# Reviewing a minibinder against SsrA-binding protein

Target, bacterial SsrA-binding protein: MPRPEGRVLVAQNKKARHDYHIGDRVEAGLVLLGTEVKSLRAGRASLTDGFATIDDGEVWLRGVNIPEYKFGTHSHGPTRNRKLLLHRREIAKLEKEVANSGRTLVPLSIYFSDGYAKVEIAVATGKKDWDKRQTIAERDANREAQRALASRNKRGR

Starting design, an 80-residue minibinder: MSLPDADKLRAQIRALFRELAEEPGEDGEDDGDWASRLFQEGLEEAGLLEPPDDDDEVFEARYRIVQDLHFEFDDILRRR

Co-folded model of the target and the binder:
């Protein structure tokens, strides 16, 4: 494969874009083993079950499957947790946004940018919590009002 | 932080990885988990994983060094 300028897409998370309202996005680097980079260059990754967390000021990408690479003397665990590299200001912004209940961090895509692997992650809010028509009927029964309001869309009405 | 001399940084990190690769694995840790932990520990000891407050160009240059170091690390592990 040539060393291209620009972007070469490896994988997209279409499920996340279907299931969530996507908010702010940020590009991050990933701390990858060489076997993982080789699998990504072969176009192999799954973001479907992926999410990110912030623990002690560090951002971790979890649940992303990068298949094992067969030609090394050792290989990576396919779904190992991977540290993401971002500016401190970007981490601080993400921390503020996910401090609100109902928001999570999801990976949208992995790609090579000028030959270096990057991941785009986004603040996401679940669509299904917002569109629960069954929850409306349950609100009238009053036991489920907390769950509908726990979608964290409380406004003075 | 200013842009580092990549050749000097690469040589420093290679020496550090060589030292860390002599440490035994932890209980229940397979070779892949061991390699991942050592790589991250080495980068952390070198200060390459600290989120910077620098401009985007310095961040990108450092990230490219970090990502390229996996080849050096793989070479060192292969010698084990």
């Amino acid at each position: 494969m040539p060393r291209p300028e620009g972007r070469v897409l490896v994988a997209q998370n279409k499920k996340a874009r279907h299931d969530y309202h996507i908010g702010d996005r940020v590009e991050a680097g990933l701390v990858l083993l060489g076997t993982e980079v080789k699998s990504l260059r072969a176009g192999r990754a799954s973001l479907t079950d992926g999410f990110a967390t912030i623990d002690d000021g560090e951002v971790w990408l979890r649940g992303v499957n990068i298949p094992e690479y067969k030609f090394g003397t050792h290989s990576h665990g396919p779904t190992r947790n991977r540290k993401l590299l971002l500016h401190r200001r970007e981490i601080a912004k993400l921390e503020k946004e996910v401090a609100n209940s109902g928001r999570t961090l999801v990976p949208l895509s992995i790609y090579f940018s000028d030959g270096y692997a990057k991941v785009e992650i986004a603040v996401a809010t679940g669509k299904k919590d917002w569109d629960k028509r069954q929850t409306i009927a349950e609100r009238d029964a009053n036991r489920e009002a907390q769950r509908a309001l726990a979608s964290r869309n409380k406004r003075g009405r | 932080m200013s842009l580092p001399d990549a050749d000097k940084l690469r040589a420093q990190i290679r020496a550090l990885f060589r030292e860390l690769a002599e440490e035994p694995g932890e209980d229940g840790e397979d070779d892949g988990d061991w390699a991942s932990r050592l790589f991250q520990e080495g980068l952390e000891e070198a200060g390459l994983l600290e989120p910077p407050d620098d401009d985007d160009e310095v961040f990108e240059a450092r990230y490219r060094i970090v990502q390229d170091l996996h080849f050096e690390f793989d070479d060192i592990l292969r010698r084990r």

The site ran from the target's hydrophobic V31, L32 and L33, across strands bearing L85, Y116 and A117, to a basic edge at R88 and R89. The binder met it with its second and third helices and the loop between them. All structures and binding effects described here were predicted by computation, and none was measured.

## Trial 1: positions 51 and 74

Changing P to E at position 51 and D to N at position 74 scored far below the starting design, and the complex could not be modelled reliably. The binder's loop residue P51 had rested against target R88 and I91, with a backbone hydrogen bond to R88, while binder D74 only grazed target G34 and T35. Losing proline's rigid, nonpolar ring may have unsettled the loop, but the edits were not separated.

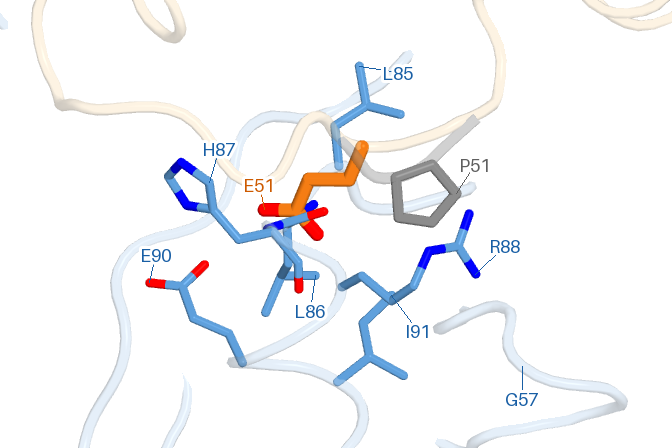
P to E at position 51, overlaid on the earlier pose near target H87, R88 and I91, with the old side chain gray, the new one orange and target residues blue. Dashes in these pictures mark polar contacts in a single prediction; the description keeps to bonds found in a majority of the models.

## Trial 2: positions 39, 67 and 78

Three edits, F to L at position 39, Q to R at position 67 and R to E at position 78, underperformed badly in silico, leaving no trustworthy pose. Binder F39 had covered target V31 and L33, and binder Q67 had hydrogen-bonded to the backbone of target A117. Reversing the charge of binder R78 might have relieved repulsion from target K38, but any benefit was hidden in the combined loss.

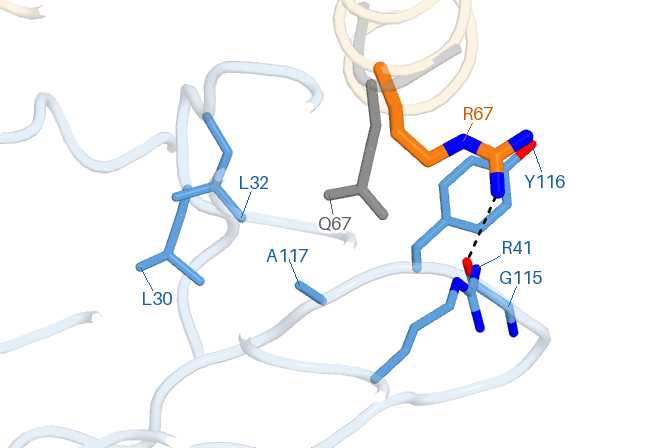
Q to R at position 67, with target R41, Y116 and A117.

## Trial 3: positions 63 and 66

The pair Y to L at position 63 and V to I at position 66 scored below the running best. On the binder's third helix, Y63 had touched five target residues and hydrogen-bonded to the backbones of L30 and A117. Leucine still reached target G29, L85 and K118 but had no hydroxyl for those bonds. That loss probably outweighed binder I66's new contact with target V31 and a new bond from binder Q67 to the target's L30 backbone.

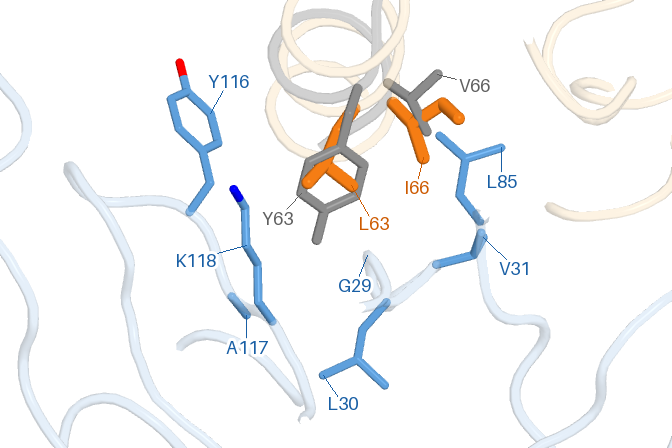
Y to L at position 63 and V to I at position 66, with target L30, V31, L85 and A117.

## Trial 4: position 64

A single edit, R to P at position 64, was expected to hurt severely, and no dependable pose emerged. Binder R64 had formed a salt bridge with target D114 and leaned on target Y116. Proline lacks both the charge and a backbone NH for helical hydrogen bonding, so it may also have distorted the third helix.

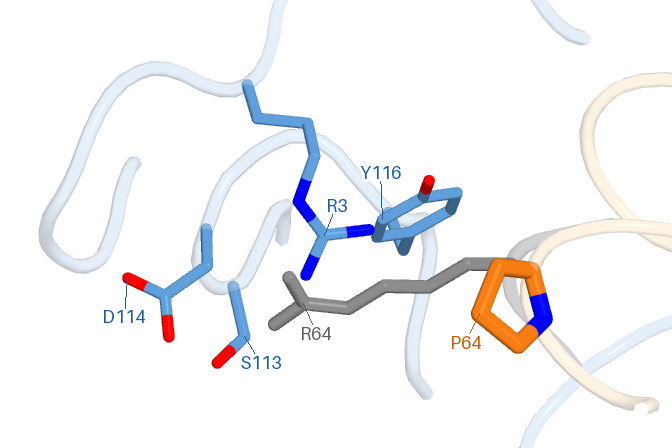
R to P at position 64, with target D114 and Y116.

## Trial 5: positions 51 and 59

With P to I at position 51 and F to L at position 59, the design underperformed in silico. Binder I51 lay against target L86 and H87 instead of R88 and I91, and binder P52 lost its backbone hydrogen bond with target R88. The smaller binder L59 no longer reached target L85. A new salt bridge from binder D54 to target R89 apparently did not compensate, and neither edit could be blamed alone.

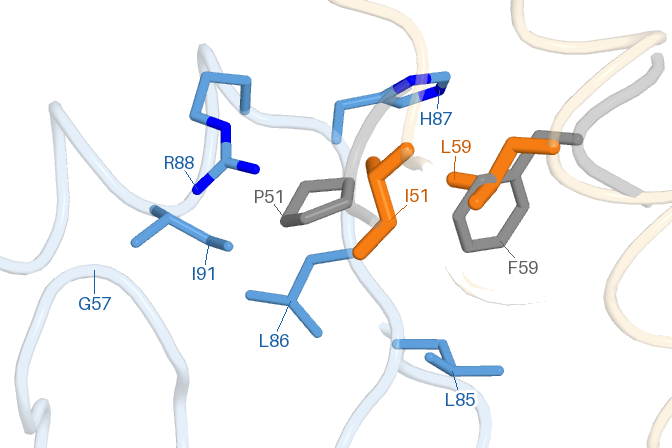
P to I at position 51 and F to L at position 59, with target L85, H87, R88 and I91.

## Trial 6: positions 51, 60 and 63

Combining P to R at position 51, E to K at position 60 and Y to W at position 63 scored far below the running best, with the binder's placement uncertain. Positive charges now stood where binder P51 had met target R88 and where binder E60 had paired with target K118. Tryptophan also replaced the hydrogen-bonding tyrosine with a bulkier ring. Any of these could have contributed.

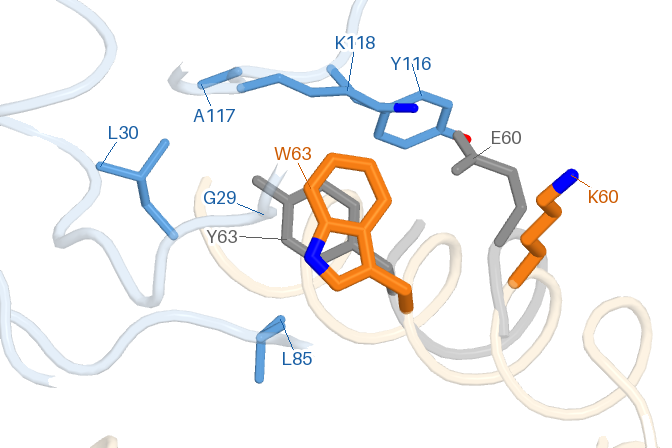
Y to W at position 63 and E to K at position 60, with target L30, A117 and K118.

## Trial 7: position 49

Replacing L with Y at position 49 was expected to hurt greatly, and the model found no convincing pose. The binder's loop residue L49 had nestled against target K83 and L85. A larger ring with a polar tip probably did not fit that space.

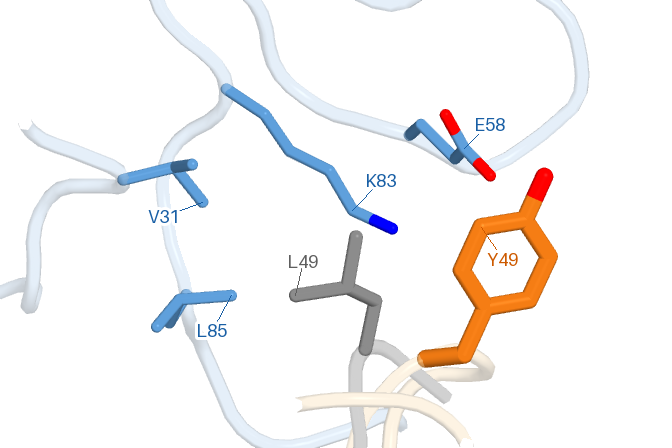
L to Y at position 49, with target V31, K83 and L85.

## Trial 8: position 43

The edit L to V at position 43 scored below the running best, still the starting design. Binder L43, on the second helix, had only brushed target V31, and valine made no lasting contact. So small a change explained little, though valine's weaker preference for helices may have mattered.

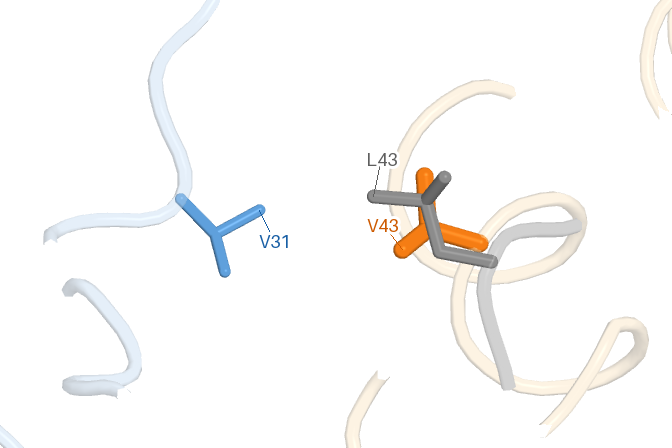
L to V at position 43, with target V31.

## Trial 9: positions 33, 36 and 52

Together, D to F at position 33, S to A at position 36 and P to Q at position 52 outperformed the starting design in silico and became the running best. Binder F33 settled against target R80, where aspartate had made no stable contact. Binder A36 gave up serine's hydrogen bond to R80 but added contact with target L33, and binder Q52 kept the backbone bond with target R88.

Elsewhere, binder G32 gained a backbone bond with target S75, F39 reached target L32, and Q40 reached target K83. A more nonpolar second helix may have seated better, though no edit was isolated.

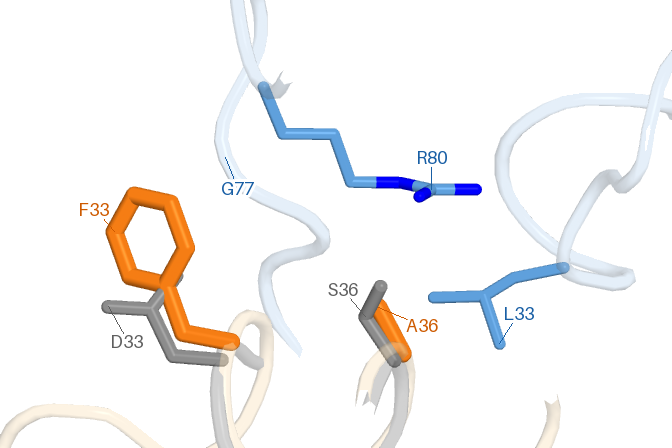
S to A at position 36 and D to F at position 33, with target L33, G77 and R80.

## Trial 10: position 70

Changing H to S at position 70 scored above the running best and was carried forward. Binder H70 had lain against target G34, whereas serine touched target L33. Binder F71 gained contacts with target G34 and V37, and binder Q67 also reached V37. The smaller side chain probably let its neighbors approach the target helix.

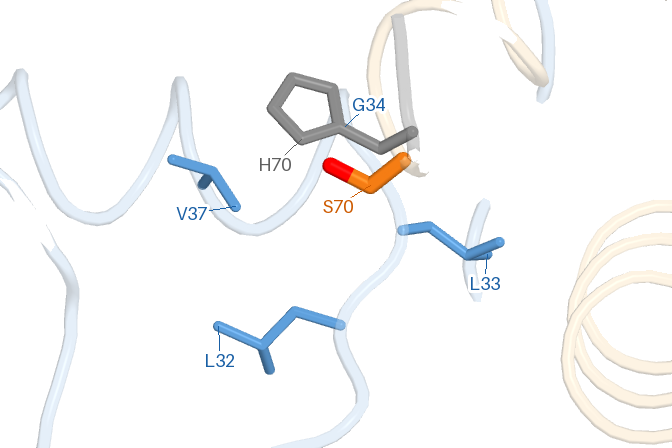
H to S at position 70, with target L33, G34 and V37.

## Trial 11: positions 33 and 39

The edits F to E at position 33 and F to M at position 39 scored level with the running best and were not kept. Binder F33 had no persistent contact in the running best's model, and neither did glutamate, suggesting that the ring was dispensable. Binder M39 lost target V31 but still covered L32 and L33, as a flexible hydrophobic chain can.

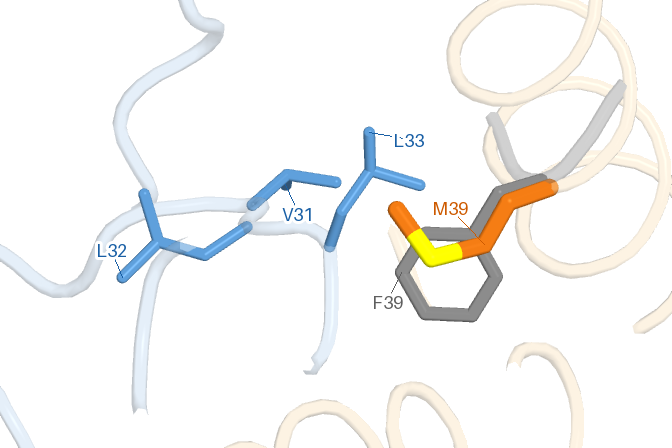
F to M at position 39, with target V31, L32 and L33.

## Trial 12: positions 21 and 65

With A to I at position 21 and I to L at position 65, the design outperformed the running best in silico and replaced it. Neither position, on the binder's first and third helices respectively, held contact with the target before or after. Binder V66 gained contact with target L85. Adjusted packing within the binder was a possible cause, but the contacts did not establish one.

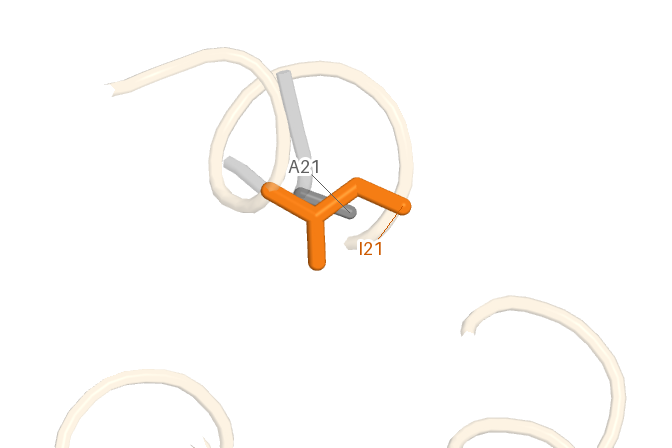
A to I at position 21, with no target residue near enough to draw.

## Trial 13: position 70

Substituting S with P at position 70 scored far below the running best and gave no credible pose. Binder S70 had touched target L33. Proline is also compact, so disruption of the third helix was a likelier cause than size.

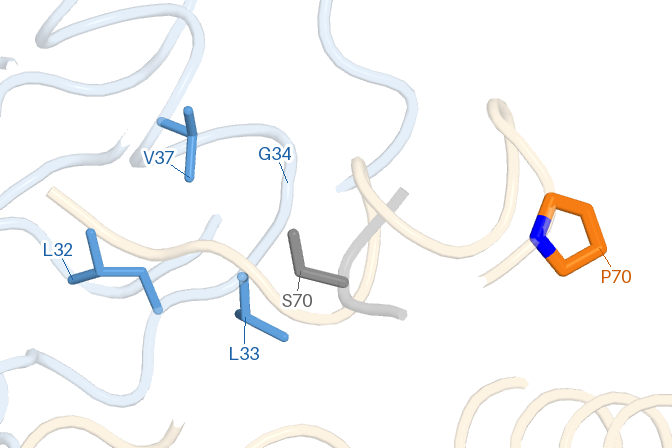
S to P at position 70, overlaid on the earlier pose near target L33, G34 and V37.

## Trial 14: positions 3, 22 and 55

The set L to A at position 3, E to D at position 22 and D to S at position 55 made no appreciable difference in silico and was dropped. Binder positions 3 and 22 stayed clear of the target, and position 55 skimmed target H87 with either side chain.

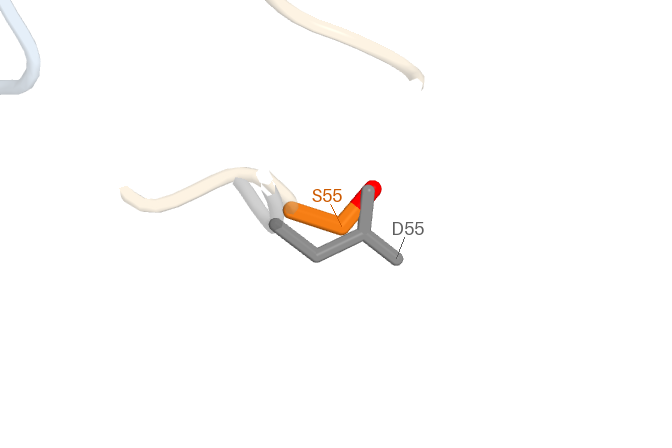
D to S at position 55, with no target residue close enough to show.

## Trial 15: positions 27, 34 and 39

Changing D to E at position 27, W to L at position 34 and F to S at position 39 was expected to hurt. Binder F39 had spanned target V31, L32 and L33, whereas serine only grazed L33. Uncovering this hydrophobic patch was a plausible cause, consistent with methionine being tolerated. The other two positions did not engage the target, though losing binder W34 could have affected the fold.

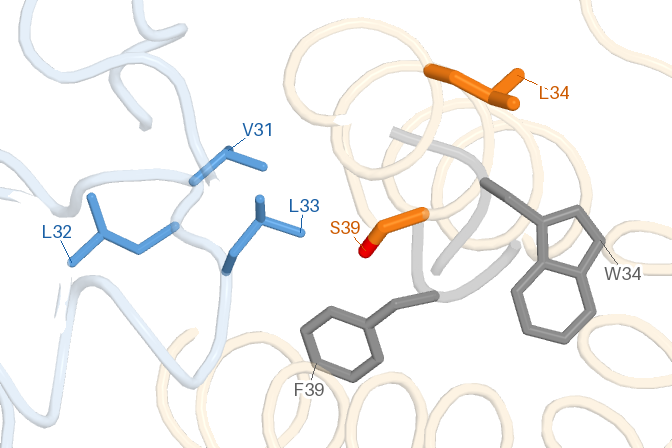
F to S at position 39 and W to L at position 34, with target V31, L32 and L33.

## Trial 16: position 55

On its own, D to S at position 55 scored about even with the running best and was not retained. Both side chains made only glancing contact with target H87, so this charge on the binder's loop appeared unnecessary.

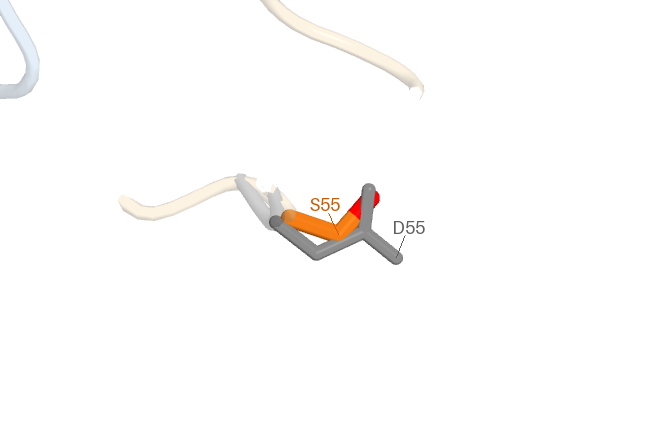
D to S at position 55, with the old binder overlaid on the new pose and no target residue in drawing range.

## Trial 17: position 74

The edit D to S at position 74 was expected neither to help nor to hurt, and the running best stood. Binder D74 had hydrogen-bonded to the backbones of target G34 and T35, which serine merely brushed. Binder F33 gained contact with target G77. The lost bonds were apparently either modest in value or offset.

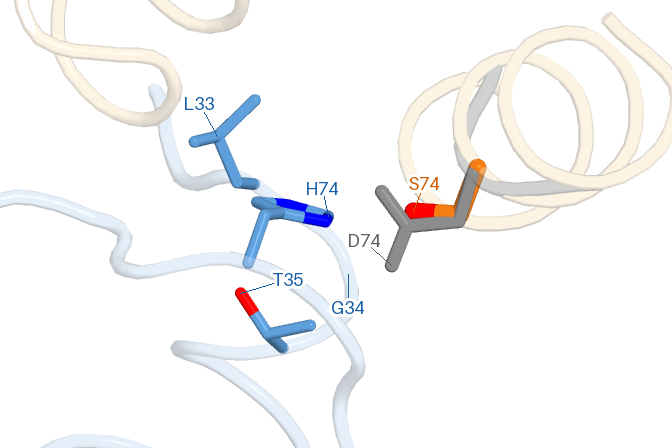
D to S at position 74, with target G34, T35 and H74.

## Trial 18: positions 40, 55 and 74

Combining Q to N at position 40, D to S at position 55 and D to S at position 74 scored on a par with the running best and was not adopted. The shorter binder N40 lost target K83, and binder L49 lost target V31. Binder S55 remained marginal, while S74 bonded to the target's G34 backbone. These small contact losses seemed tolerable.

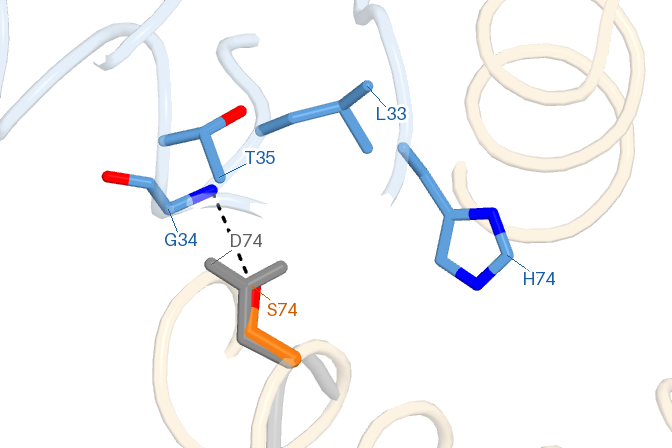
D to S at position 74, with target L33, G34 and T35.

## The final design

The best design came from trial 12 and carried the edits of trials 9, 10 and 12. It scored far above the start, with a confidently predicted interface.

Final sequence: MSLPDADKLRAQIRALFRELIEEPGEDGEDDGFWAARLFQEGLEEAGLLEPQDDDDEVFEARYRLVQDLSFEFDDILRRR

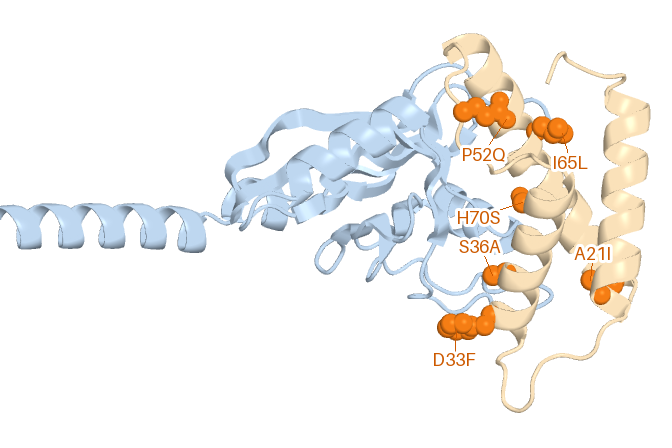
The final complex, with the target pale blue, the binder pale orange and side chains that differ from the start as orange spheres.

## What this target wants

The predictions favored hydrophobic cover for the target's V31 to L33 stretch and L85: phenylalanine or methionine at binder position 39, leucine at 43 and 49, and phenylalanine at 59. They favored keeping binder Y63 and Q67, which bonded to the target's backbone, and P51 beside target R88, although the evidence for 39, 51, 59, 63 and 67 came from combined edits. Serine at binder position 70 appeared to let F71 reach the target helix.

Around this center, the best model paired binder E44, D56 and E60 with target K83, R89 and K118, and binder R64 with target D114. Binder positions 33, 40, 55 and 74 tolerated the polar replacements tried.

The clearest things to avoid, by these predictions, were proline at binder positions 64 and 70 and tyrosine at 49. Valine at 43 was also disfavored, as, less certainly, were serine at 39 and positive charges facing target R88 or K118.